# Mutating a nanobody against trehalose 6-phosphate phosphatase

The target, trehalose 6-phosphate phosphatase from Sphingomonadales: MTDPDPDRPLSEPPLLDFGTDALFLDFDGTLVELCDRPDAVDVPDQLLRTLHELNDRLQGRLALVSGRAIEVLDGFGMIGLAAAGSHGSEWRLAGGEREYLPRPDGLDIAQQQFAVFAETADGLLFEDKPLGAALHYRRAPNMREAAQELAKQLADKHALHVQHGHDMVEVRVAGVDKGTAIAELLSLSPFAGHRPVFLGDDVTDEDGFRTVEDAGGMGILVGAPRRTVASHRLPGVRDVNDWLKRSLHKDKSQHAGTGTSEDMP

The starting nanobody, numbered sequentially along its chain: QVQLVESGGGLVQAGGSLRLSCVVSGSIFSFSLMGWYRQAPGKQRELVAAIFEEGIKLYVDSVKGRFTISKDNAKKTVYLQMNSLKPEDTADYFCNLSSYRRPRIDVWGQGTQVTVSS

Predicted structure:
């Protein structure tokens, strides 16, 4: 692994090699544009067709790797694809059943204590998550330090992970990220023995980039240049869609023979 | 049925100390969170300090370093030690017991008055 160089320009990635590659895809900010509201995401029918065709051509070596729950991804049309959801705490193979990481003993306690604590002040909001919990304090800024301290003490006591965000703090299952999710999938058929390719846009995708680069594959940063361990870059969601389509077209052209029609009517 | 009885309030000069007690009576001393709240005249009730079943203690910024919450499970009592009292601490002080478990419990005491004179 080489250290990131923020001044090194990253090249456009080569197109997929359907014989050797296994494809891992972040969802938000990679396949679809980021939305202010999570439920406002619209997945074009063309993207769905492209993903399912890629999955067929890759013989199942395609997986979504997302912070979203698998059930939410399925609502967007991802049924039948392999996926690692909820930041890697749940996963499935194509056509398989979902599997979950074991719940830490103290997770139920932490969720309950966040819920009760949120009732102590107007403006504190509890967000319940399957393998975590968040406290939002934007409308109760006087409770910020108390919320952060509760999260820290619960995480220390119960070996959970603390994530700070804008006006919020979250606890969740520790020891998982997109990198561990990709590594787990890559240890299983049909992914095993193939070169991993991972596309992502966010700092949480850096763990995934590290995993695939360490395995001899390639990480592809989606978005503006920034410090990253990814070896390649695409400018945005539109460019990802084009790259996926061009990969499919290249494969079809190589199997369609040698002749070409020169004219556009 | 769970009942809460506060005691220990009174009149004290600024810089002084008081210790409030909240005695829990009923069949079970079990809670997710117990808290001390205060309500000054014309103001809404606000959290002051909280203690969780696991012993985690939290304080709002205005009292941090001056107030200490503690519990004694054998006496079924939660305490609020209030040091370096200021006139702004003048309020009715209420104890609350909450449980997220089923059945949900949210019980309030009747309060104890604290008056801090300048």

Every structure and change in binding described here is a computed prediction, not a measurement.

## S32P and L58A

For the S32P/L58A candidate, binding probably deteriorates sharply relative to the starting design, our first template. In that template, the binder's Ser32 in CDR1 touches target Val116, while Leu58 in CDR2 lies against target Phe117, Glu149 and Leu150. The candidate has no reliable bound pose. Proline may distort the loop and alanine gives up most of a hydrophobic side chain, so either could be responsible.

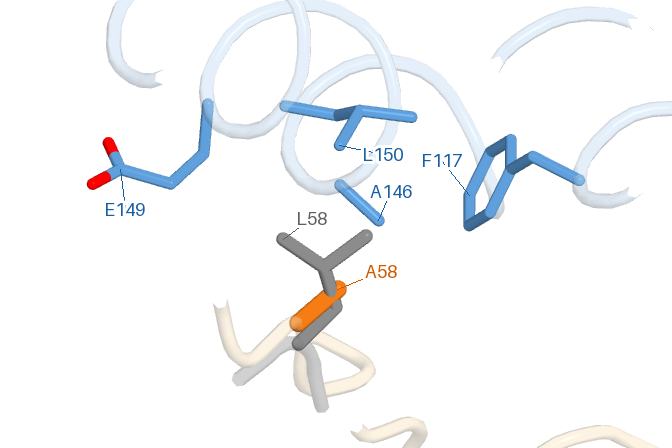
L58A near target Phe117, Ala146, Glu149 and Leu150, with the old side chain gray, the new one orange and target residues blue. These views use one predicted model apiece and draw its polar contacts as dashes; the text follows the consensus of the predictions, so the two can differ.

## L33P

With L33P alone, predicted recognition of the target is much poorer. Leu33 in CDR1 normally meets Val116, Phe117 and Thr120 on a target helix, and the proline version cannot be placed with confidence. Proline has less reach, lacks a backbone NH and restricts the chain, so it may spoil both the contact and the loop's shape.

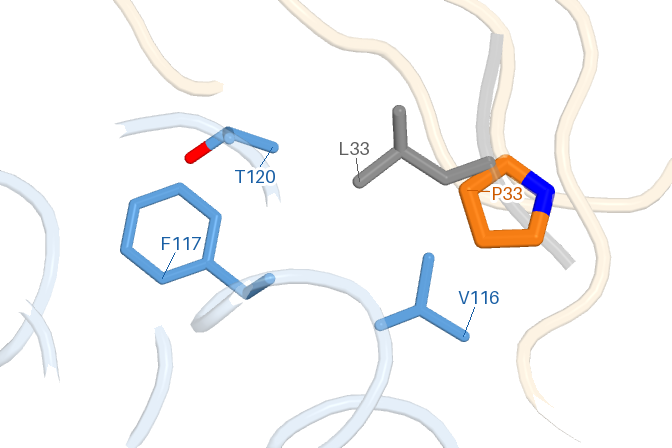
L33P laid onto the template's pose, beside target Val116, Phe117 and Thr120.

## L33I and S98L

With L33I and S98L, predicted binding comes out stronger than for the template. Ile33 keeps target Val116 and Phe117 but lets go of Thr120. In CDR3, Ser98 only grazes Val116, and Leu98 grazes both Val116 and Glu119.

Elsewhere, binder Tyr100 gains a hydrogen bond to Glu119, and framework residues Leu47 and Asp61 pick up target Met143 and Glu145, respectively. Binder Phe52 loses Phe117, and Glu54 loses its salt bridge to Lys157. The benefit may come from a small resettling of the interface, and neither mutation can claim it alone. This candidate becomes the template.

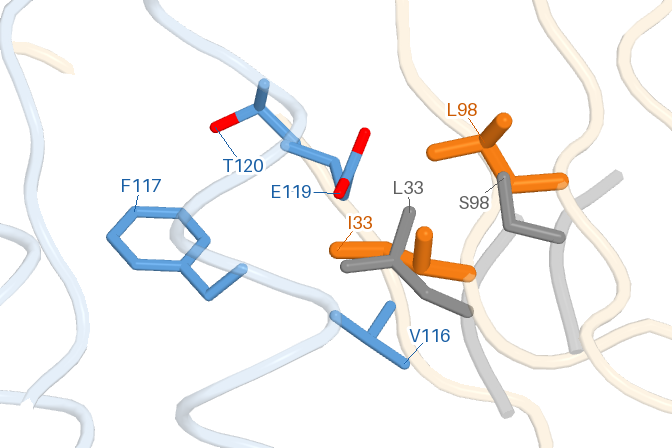
L33I and S98L with target Val116, Phe117, Glu119 and Thr120.

## E54Y and L58V

E54Y and L58V on the binder send predicted binding far below the template's. Glu54 in CDR2 had a hydrogen bond to target Gln113, and Leu58 sat against Phe117, Ala146, Glu149 and Leu150. No dependable pose emerges. Tyrosine may be too bulky for the polar site, or valine too short for the hydrophobic one.

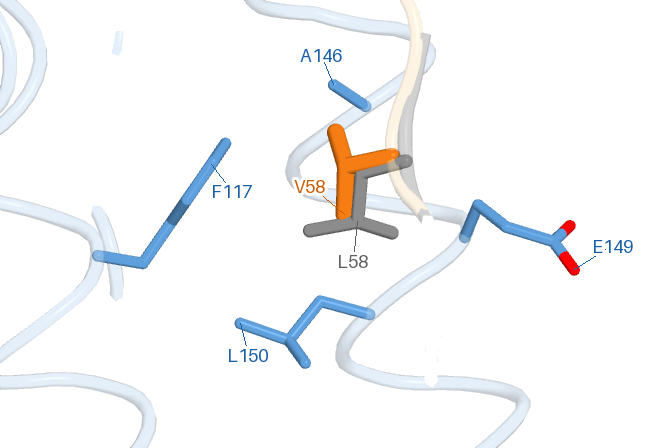
L58V laid onto the template's pose, beside target Phe117, Ala146, Glu149 and Leu150.

## F52E and L98F

For the F52E/L98F candidate, binding probably falls steeply. The template's Phe52 in CDR2 rests against target Gln113 and Leu150, whereas Leu98 is only lightly engaged. Putting a charge beside Leu150 is plausibly costly, though a larger ring at 98 could also interfere. Without a trustworthy pose, the contacts cannot settle it.

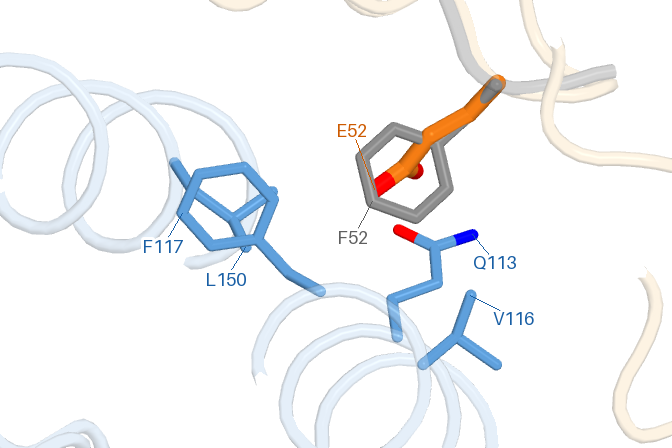
F52E laid onto the template's pose, beside target Gln113, Val116, Phe117 and Leu150.

## I33S and E54Q

In the I33S/E54Q candidate, modelled recognition is far poorer, and the binder finds no convincing position. Serine offers little to replace Ile33 against the target's nonpolar Val116 and Phe117. Glutamine could in principle keep Glu54's hydrogen bond to Gln113, but lacks its charge. Either loss may matter.

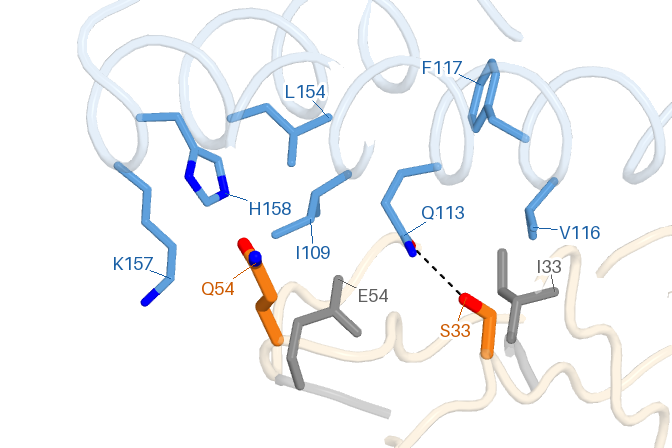
I33S and E54Q amid target residues including Gln113, Val116, Phe117 and Lys157.

## Y100L and D106N

With Y100L and D106N, both in CDR3, predicted binding is about equal to the template's. Tyr100 touches target Val116 and Glu119 and hydrogen-bonds to the latter, while Leu100 keeps only Val116. Position 106 has no lasting target contact as either residue. Binder Phe52 regains Phe117, which may offset the loss. The template stays.

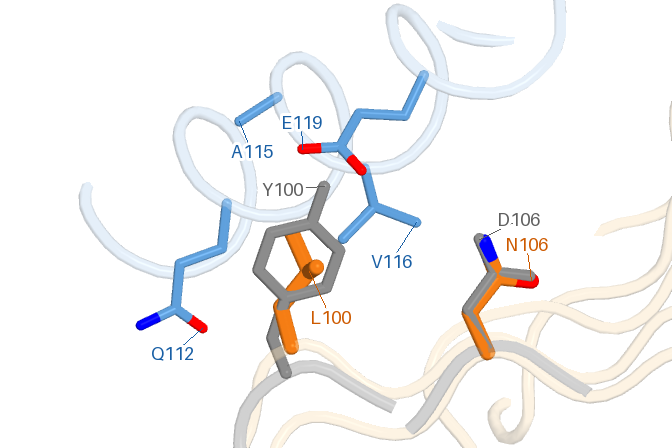
Y100L and D106N, with target Gln112, Ala115, Val116 and Glu119.

## E54D

E54D on the binder moves predicted binding up. Aspartate keeps the hydrogen bond to target Gln113 and restores the salt bridge to Lys157. The charge is unchanged, so the shorter side chain seems to position it better. Binder Phe52 also recovers Phe117, and the backbone of binder Lys57 hydrogen-bonds to target Gln153, although Leu47 loses Met143. E54D joins L33I and S98L in the template.

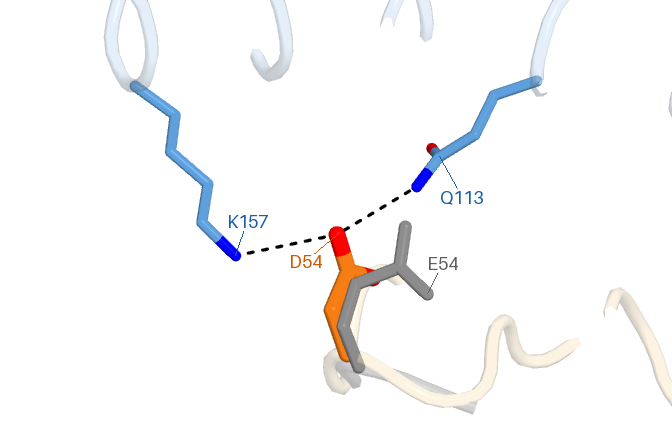
E54D with target Gln113 and Lys157.

## S32D and D54N

For the S32D/D54N candidate, binding probably deteriorates. Asp32 retains the contact with target Val116 and adds a hydrogen bond to Gln112. Asn54 still hydrogen-bonds to Gln113 but, being neutral, cannot form the salt bridge to Lys157. That lost pairing is the likelier cause, although a cost from the new charge at 32 cannot be excluded.

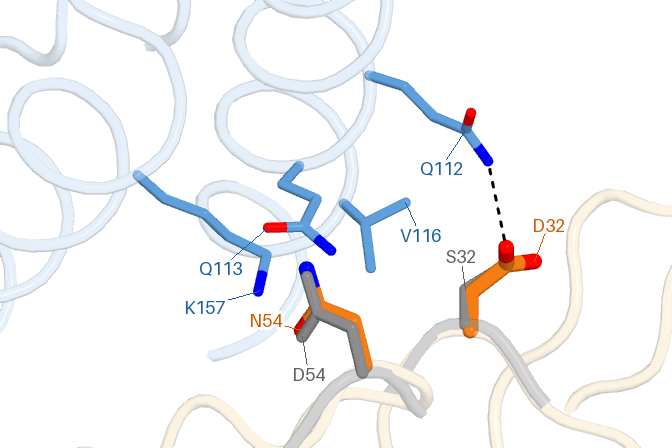
S32D and D54N with target Gln112, Gln113, Val116 and Lys157.

## Y100L

With Y100L alone, predicted recognition is intact. Leucine gives up tyrosine's hold on target Glu119 and sits against Ala115 and Val116, while binder Leu98 settles against Val116 too. Nonpolar contact apparently makes up for the hydrogen bond. With no clear gain, the template keeps Tyr100.

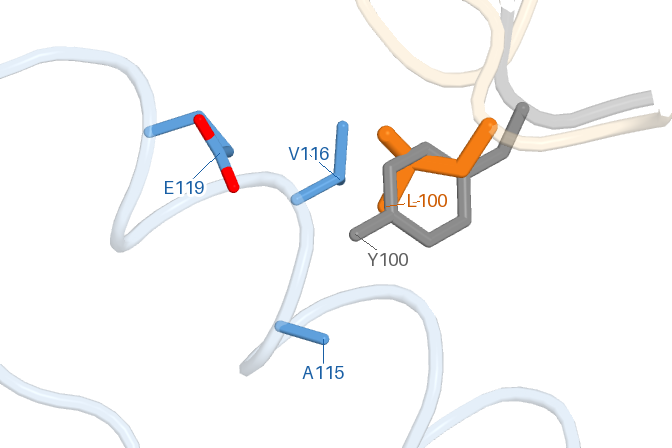
Y100L with target Ala115, Val116 and Glu119.

## I56T and L58Y

With I56T and L58Y, computed binding comes out much weaker than for the template. Ile56 in CDR2 had covered target Leu150, Gln153 and Leu154, alongside Leu58 on Phe117, Glu149 and Leu150. The candidate yields no credible pose. Threonine makes this patch smaller and more polar, and tyrosine may crowd it. Every candidate replacing Leu58 has fared badly in prediction, but each carried a second mutation.

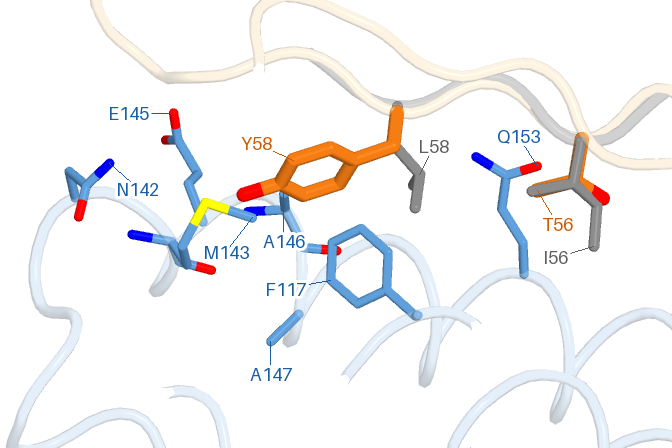
I56T and L58Y laid onto the template's pose, near target residues including Phe117, Ala146 and Gln153.

## S32F

S32F on the binder leaves predicted binding flat. Phenylalanine extends beyond target Val116 to Gln112 and Gln113, and binder Leu47 picks up Phe117. In exchange, Phe52 loses Phe117, Lys57 loses its backbone bond to Gln153, and Tyr100 sits less snugly against Glu119. The ring seems to redistribute contact without a net benefit, so Ser32 stays.

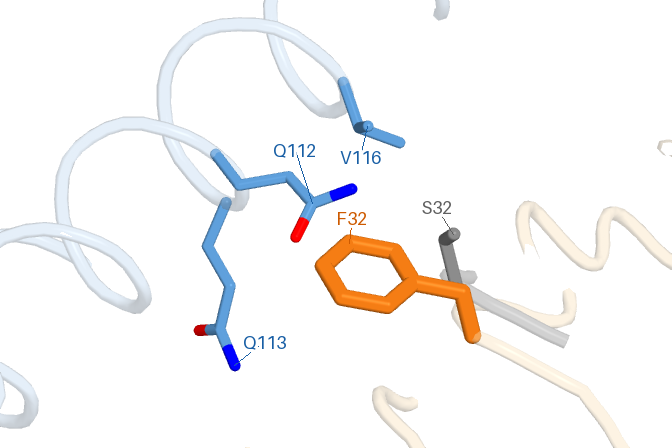
S32F with target Gln112, Gln113 and Val116.

## Y100L and I105L

For the Y100L/I105L candidate, binding probably persists unchanged. Leu100 again trades target Glu119 for Ala115 while keeping Val116, which Leu98 also contacts. Position 105 in CDR3 makes no consistent target contact before or after, so its mutation appears to add nothing. The template is retained.

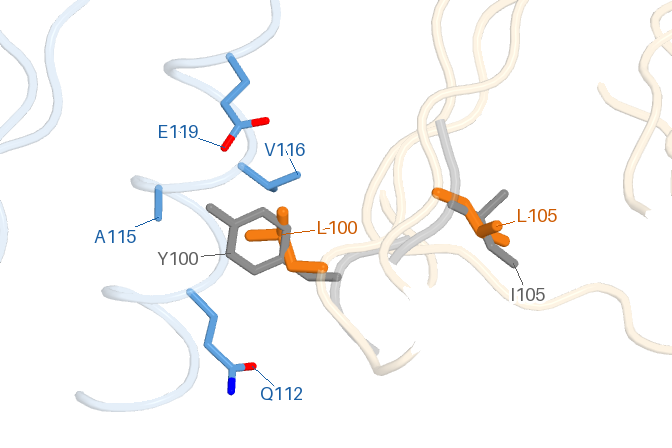
Y100L and I105L, with target Gln112, Ala115, Val116 and Glu119.

## I33T and Y59L

In the I33T/Y59L candidate, predicted recognition is much poorer. Thr33 still touches target Val116, as Ile33 does, while Leu59 in CDR2 loses tyrosine's faint contact with Ala146. The losses spread: binder Ser32 leaves Val116, Phe52 leaves Phe117 and Ile56 leaves Leu150. A more polar residue at 33, or altered support for CDR2, may loosen the hydrophobic center.

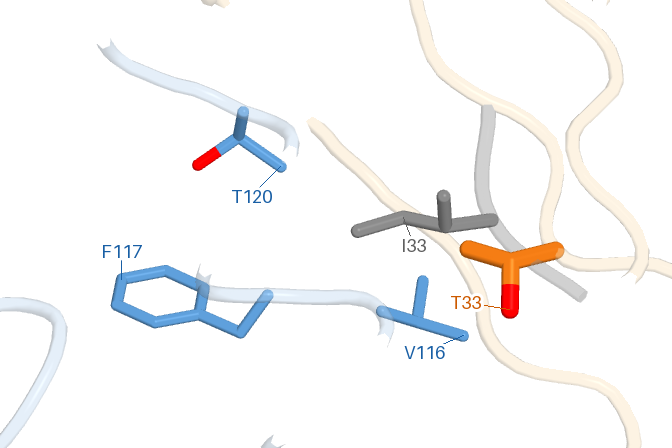
I33T with target Val116, Phe117 and Thr120.

## D54Y

With D54Y, predicted binding comes out far weaker than for the template, and no pose is reliable. Asp54's hydrogen bond to target Gln113 and salt bridge to Lys157 suit a compact acid, whereas tyrosine is large and neutral. This single change suggests that tyrosine at 54 could also have been enough to sink E54Y/L58V.

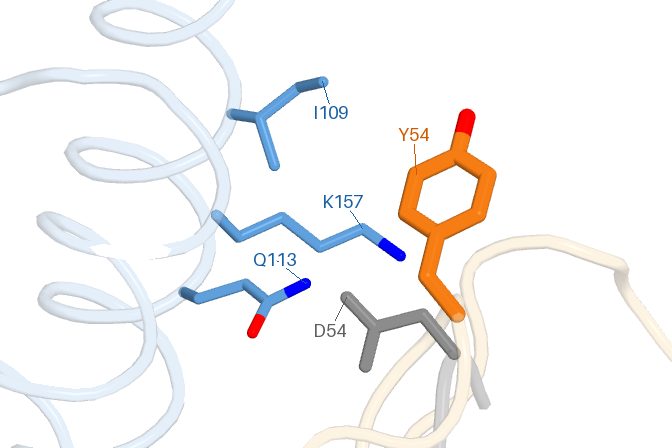
D54Y with target Ile109, Gln113 and Lys157.

## The resulting design

The best design overall carries L33I, E54D and S98L. It is predicted to bind better than the start, with moderate confidence in the modelled interface.

Its sequence: QVQLVESGGGLVQAGGSLRLSCVVSGSIFSFSIMGWYRQAPGKQRELVAAIFEDGIKLYVDSVKGRFTISKDNAKKTVYLQMNSLKPEDTADYFCNLLSYRRPRIDVWGQGTQVTVSS

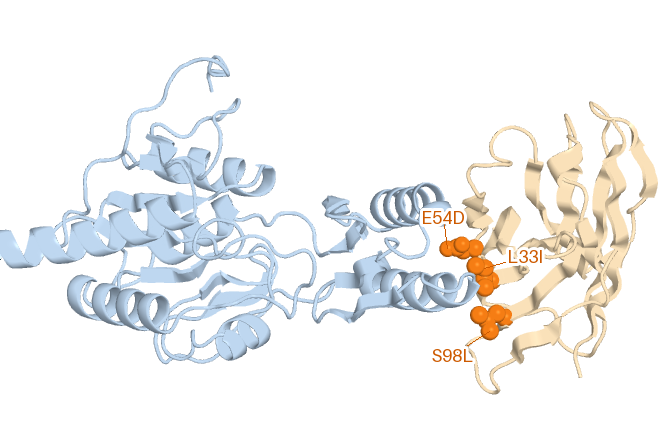
The final complex, with the target pale blue, the binder pale orange and the side chains that differ from the start as orange spheres.

## What this target wants

The predictions favor a hydrophobic center against the target's helical Val116, Phe117, Leu150 and Leu154, supplied by binder Ile33, Phe52, Ile56 and Leu58. Proline at 33 is strongly disfavored. Polar replacements at 33, 52 or 56 and resizing Leu58 also look risky, though these were tried only alongside other mutations.

At the edge, the predictions favor a short acid at binder position 54, reaching target Gln113 and Lys157. Aspartate outperforms glutamate, tyrosine is one to avoid, and neutral amides appear only in candidates predicted to bind worse.

The final model also has salt bridges from binder Arg104 to target Glu119 and from binder Lys64 to target Glu145, neither probed by mutation. Leu98 lies against Glu119, but its benefit is inseparable from Ile33's. There is more freedom elsewhere: position 32 accepts serine or phenylalanine, position 100 accepts tyrosine or leucine, and the conservative changes at 105 and 106 make little apparent difference to predicted binding.